Scientist: The target is the MOSC domain of molybdenum cofactor sulfurase 2 from Culex quinquefasciatus.

Target sequence: QSDDEARTLRKSTTEIALSNQAQFLLINQASVRWLADLVPDWDDLSQEPTLESLVDRFRGNLIIDSVKPLEESSWTQLRIGPLEFSVDGPCSRCQMICIDQSSGTRTAEPLRTIAREFKGKMRFGIYLSHVKSLEGSDEKLLHCGSPLQVV

Starting minibinder: QIRVRIRPRPPDQLRKEIAGREVDVTVSADGRQALLMFPDGDDQVILIVDLPDDDPEAAIEAAIRDFERNR

All structures and binding effects here are computed, not measured.

In the first trial, is binding tighter or looser after L14T and Q44R?

Colleague: Far tighter, by prediction, so this becomes the running best. Binder position 14 gives up its packing against target I16, while position 44 keeps its backbone hydrogen bond to target C144. These contacts don't explain the gain, and neither substitution can take the credit alone.

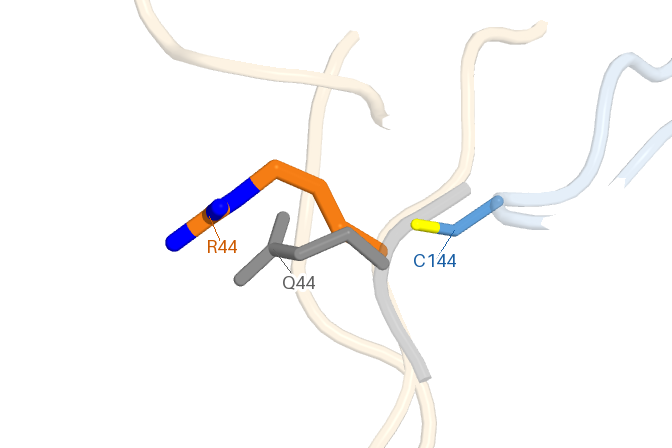
Q44R beside target C144, with the old side chain gray, the new one orange and target residues blue. Here and below, any dashes link polar atoms that lie close in one sampled model; a bond that most other predictions lack is treated as absent in the text.

Scientist: Relative to the running best, is the K16Q and V27L variant tighter or looser?

Colleague: Far looser in the model. Binder Q16 picks up target I16. Binder V27 only grazes target Q23, whereas leucine reaches target R7 and L18. Meanwhile, binder I48 loses target F24, so the new contacts may come at the expense of better ones.

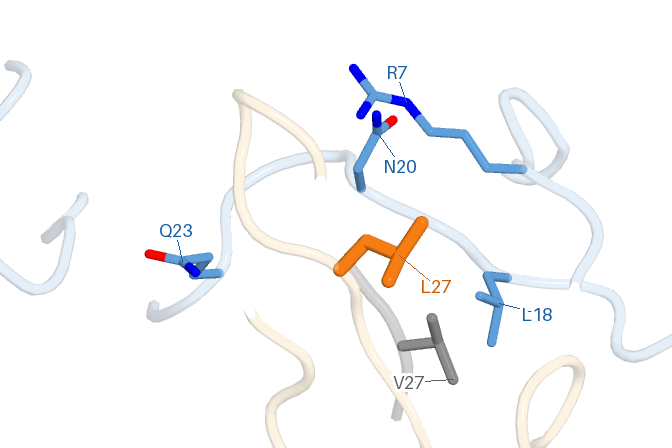
V27L with target R7, L18, N20 and Q23.

Scientist: Does V27S do anything to binding at all?

Colleague: Yes, it greatly weakens predicted binding. The serine's backbone hydrogen-bonds to target Q23, but binder I48 again loses target F24. Valine favors strands more than serine or leucine does, so it may hold this binder strand in shape.

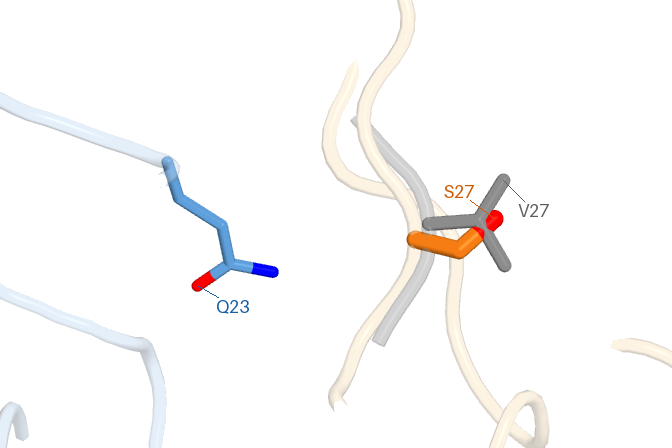
V27S near target Q23, with the old binder overlaid on the new pose.

Scientist: Is the P11D variant a stronger binder?

Colleague: Yes, it is predicted to be stronger, and it carries forward. Both residues only brush target R59 from a binder loop. A negative charge may suit that arginine's surroundings, but the contacts offer no clear explanation.

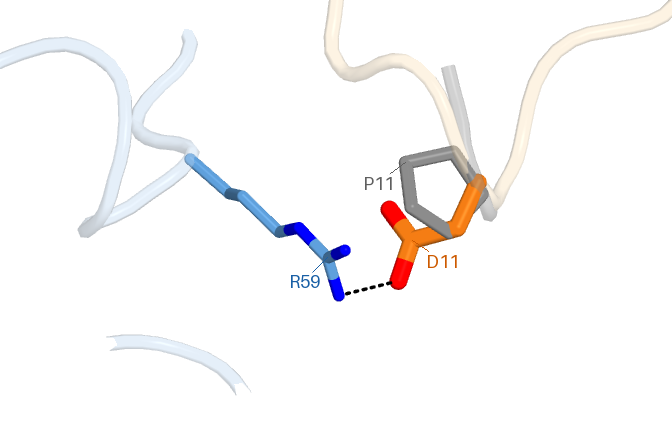
P11D beside target R59.

Scientist: Should I prioritize T26S with L35S when choosing which binders to make?

Colleague: No particular reason; expected binding is about the same, so the running best stays. Binder position 35 keeps target F24 but loses target Q23, while position 26 adds packing on that glutamine. The changes may offset each other.

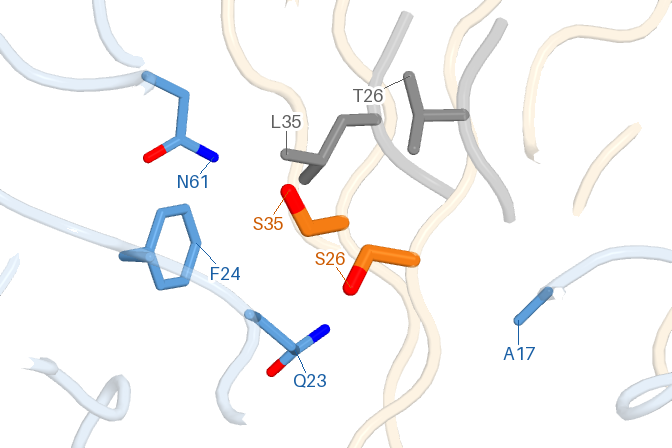
L35S and T26S with target A17, Q23, F24 and N61.

Scientist: Does V45L improve complementarity at the interface?

Colleague: Yes, modelled binding improves, giving a new running best. Leucine lies against target L141 and H143 just as valine does, and its extra carbon may fill the space better. Binder D50 also regains a salt bridge to target K132.

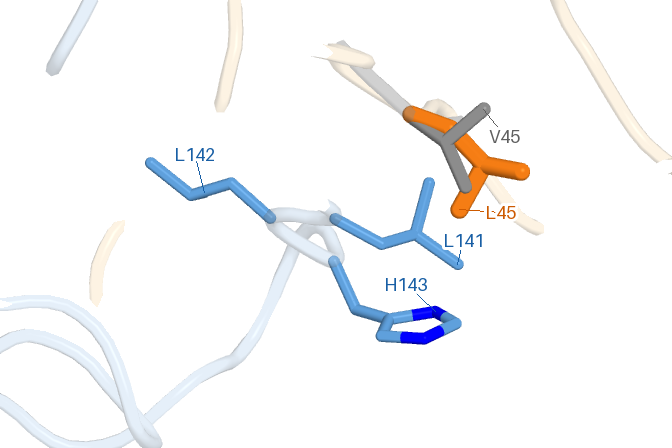
V45L with target L141, L142 and H143.

Scientist: Tighter or looser after R3S and D50Q?

Colleague: Neither, really, in the prediction, so both are left behind. Binder S3 still touches target G145 but lacks arginine's hydrogen bond to its backbone. Binder Q50 gives up salt bridges to target K132 and K140, suggesting these polar links add little overall.

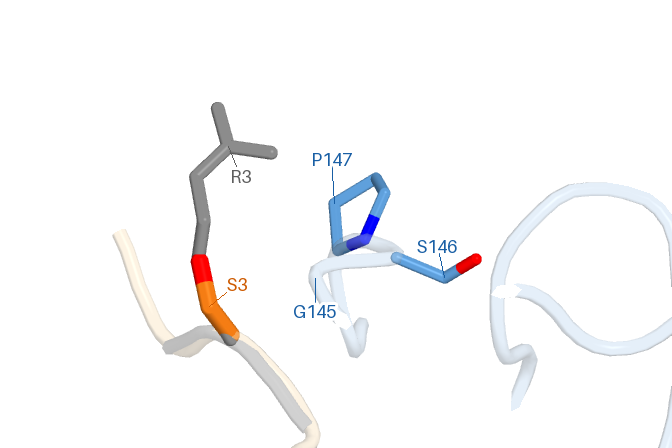
R3S with target G145, S146 and P147.

Scientist: Against the running best, is V27L alone tighter or looser?

Colleague: Looser, as computed. Leucine settles against target N20, while binder S28 loses its hydrogen bond and packing with target Q23. Without K16Q, this substitution still carries a cost, perhaps because its bulk displaces the neighboring loop.

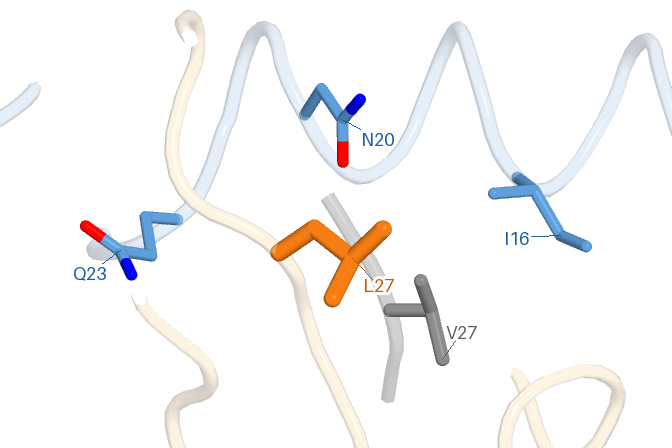
V27L with target I16, N20 and Q23.

Scientist: Does L35A with I48F do anything to binding?

Colleague: Not really; the pair is predicted to be neutral and isn't kept. Binder A35 retains target Q23 and F24. At binder position 48, phenylalanine keeps target F24 and H130 and reaches target L83 and F85. Its broader hydrophobic contact might compensate for the smaller alanine.

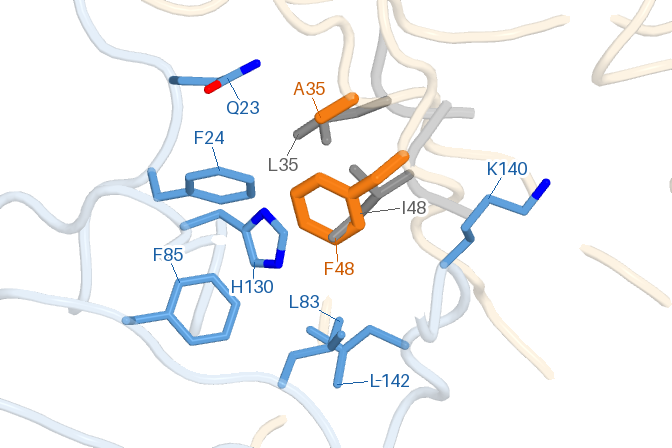
I48F and L35A with target Q23, F24, L83, F85, H130, K140 and L142.

Scientist: Is the R5Y and A34S variant a stronger binder?

Colleague: Yes, stronger in the model, and it becomes the running best. Binder position 5 keeps its backbone bond to target I63, loses a hydrogen bond to target Q29, and packs against target C144 and G145 instead of I63 and C144. Binder position 34 only skims target Q23 either way. The flat ring may sit well against glycine, but its effect isn't separated from the serine's.

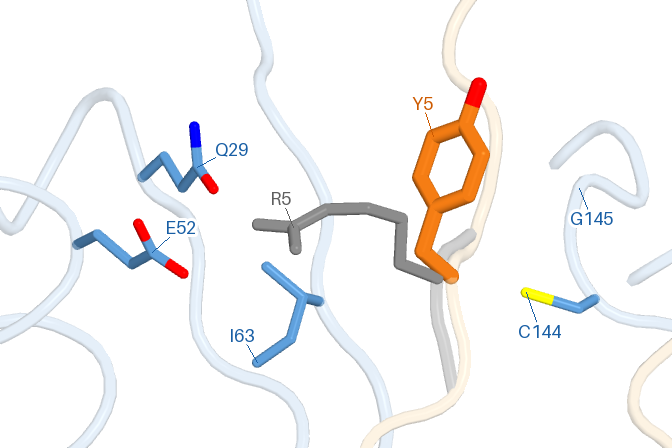
R5Y with target Q29, E52, I63, C144 and G145.

Scientist: Should I prioritize T26I with I48Q?

Colleague: No, deprioritize it; predicted binding falls. Binder I26 gains packing on target Q23 and F24. Binder Q48 keeps the backbone bond to target K140 but trades target F24 and H130 for L83. A polar amide probably suits this largely hydrophobic patch poorly, though either substitution could be responsible.

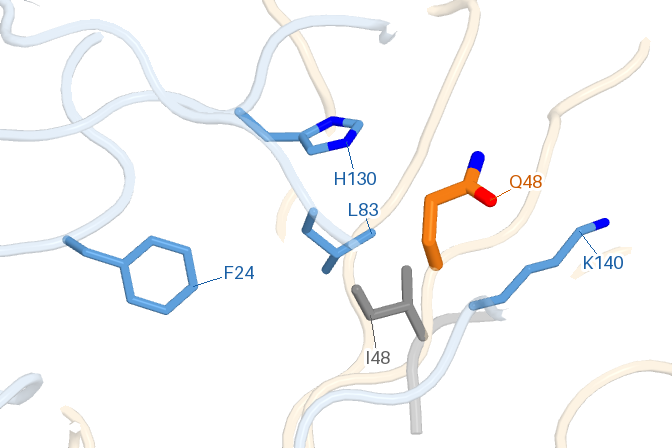
I48Q with target F24, L83, H130 and K140.

Scientist: Does D43H with I48L improve complementarity?

Colleague: No, computed binding worsens. Binder position 43 exchanges a hydrogen bond to target H143 for contact with target C144. Binder L48 keeps target F24 and H130 and the backbone bond to target K140, but no longer packs against that lysine. Either loss could matter.

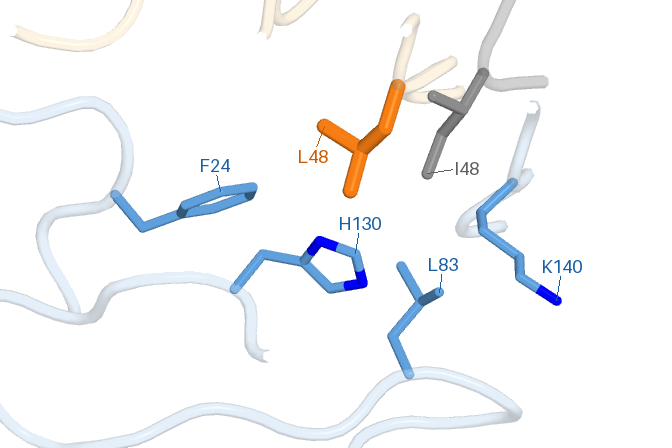
I48L with target F24, L83, H130 and K140.

Scientist: Tighter or looser after R7I and R9D?

Colleague: Far looser by prediction, and the pose shifts. Binder position 7 keeps its backbone bond to target N61 but loses its salt bridge to target D56. Binder D9 forms a salt bridge with target R59, replacing arginine's hydrogen bonds to the backbone of target Q23 and R59. The new charge pair apparently cannot make up for the losses.

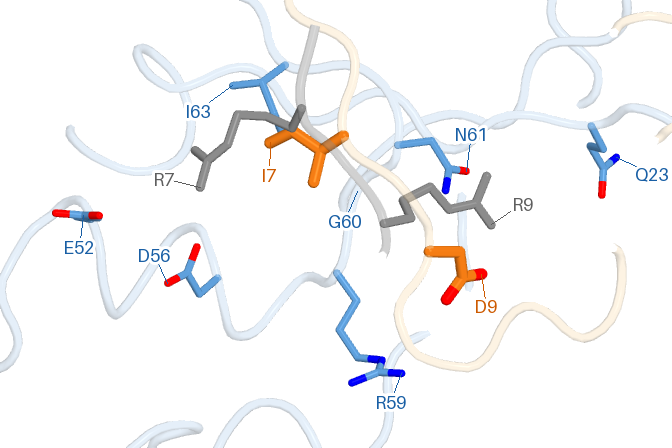
R7I and R9D with target Q23, E52, D56, R59, G60, N61 and I63.

Scientist: Relative to the running best, is R9Y with D43Y tighter or looser?

Colleague: Far looser in the model, again with a shifted pose. Binder Y9 rests against target S19 and R59, and binder Y43 against target C144, but both positions lose their hydrogen bonds. Both shifted variants lack binder R9, which suggests it anchors the loop, although neither isolates it.

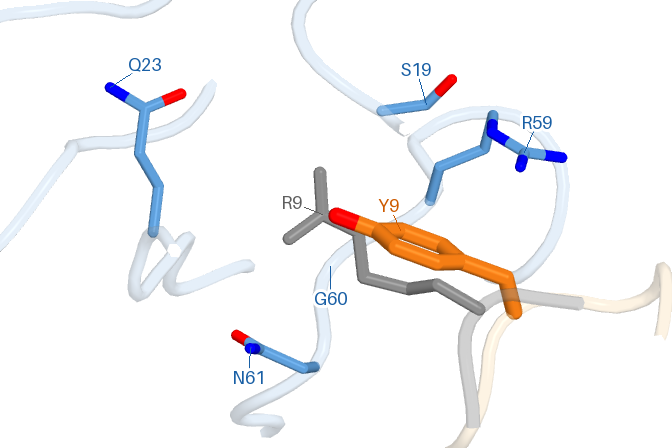
R9Y with target S19, Q23, R59, G60 and N61.

Scientist: Does R3Q do anything to binding at all?

Colleague: Not really, it's computed to be neutral, so arginine stays. Glutamine preserves both the packing on target G145 and the hydrogen bond to its backbone. A positive charge seems unnecessary here.

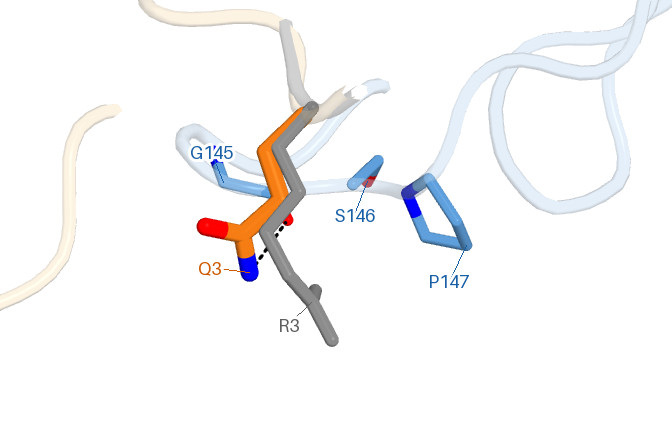
R3Q with target G145, S146 and P147.

Scientist: Is the R3W and Q33N variant a stronger binder?

Colleague: No, it is expected to bind about as well, and it isn't kept. Binder W3 leaves target G145 for S146 and P147, while the shorter binder N33 loses the hydrogen bonds to target Q23. Ring packing may balance those losses, or neither position may matter much.

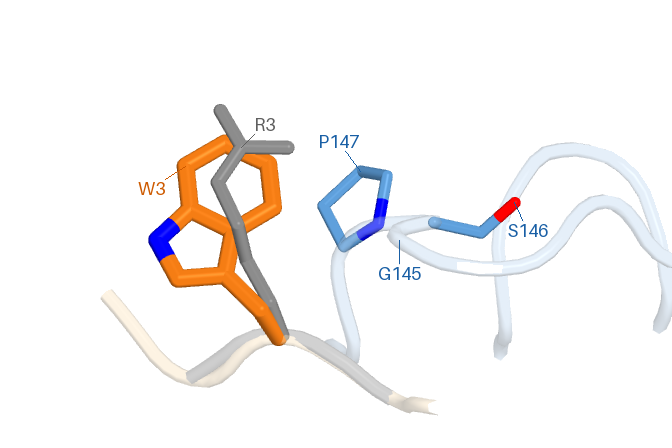
R3W with target G145, S146 and P147.

Scientist: Which design is best overall?

Colleague: The one carrying R5Y, P11D, L14T, A34S, Q44R and V45L. It is predicted to bind far better than the start, with a confidently modelled interface.

Final sequence: QIRVYIRPRPDDQTRKEIAGREVDVTVSADGRQSLLMFPDGDDRLILIVDLPDDDPEAAIEAAIRDFERNR

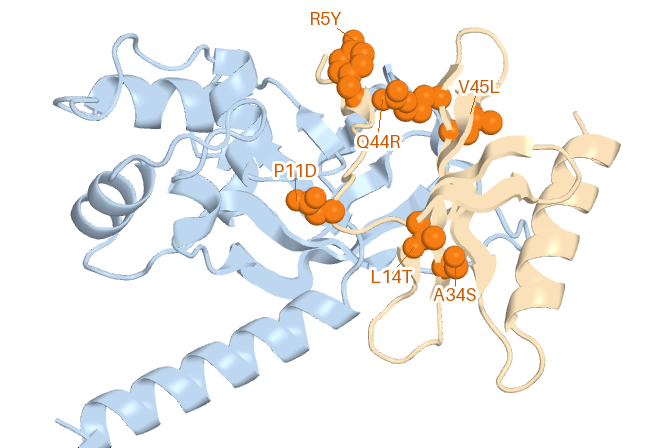
The final complex, with the target pale blue, the binder pale orange and side chains that differ from the start as orange spheres.

Scientist: What does this target want from a binder?

Colleague: The predictions favor backbone pairing supported by hydrophobic side chains. Binder positions 2, 4, 5 and 7 pair with the target around N61–I63 and G145–L148, with binder I2, V4 and I6 supplying aliphatic packing. Binder positions 44, 46 and 48 pair with target C144, L142 and K140. Along that binder strand, leucine is favored over valine at 45, and isoleucine, or possibly phenylalanine, suits 48 beside target F24.

They also favor keeping binder R7 facing target D56, R9 donating hydrogen bonds to the target backbone, and aspartate at 11. Binder T14 with R44, and Y5 with S34, are supported only as pairs. Binder position 3 tolerates varied side chains.

They argue against leucine or serine at binder position 27. On the evidence of paired substitutions, they also discourage glutamine or leucine at 48 and replacing binder R7, R9 or D43.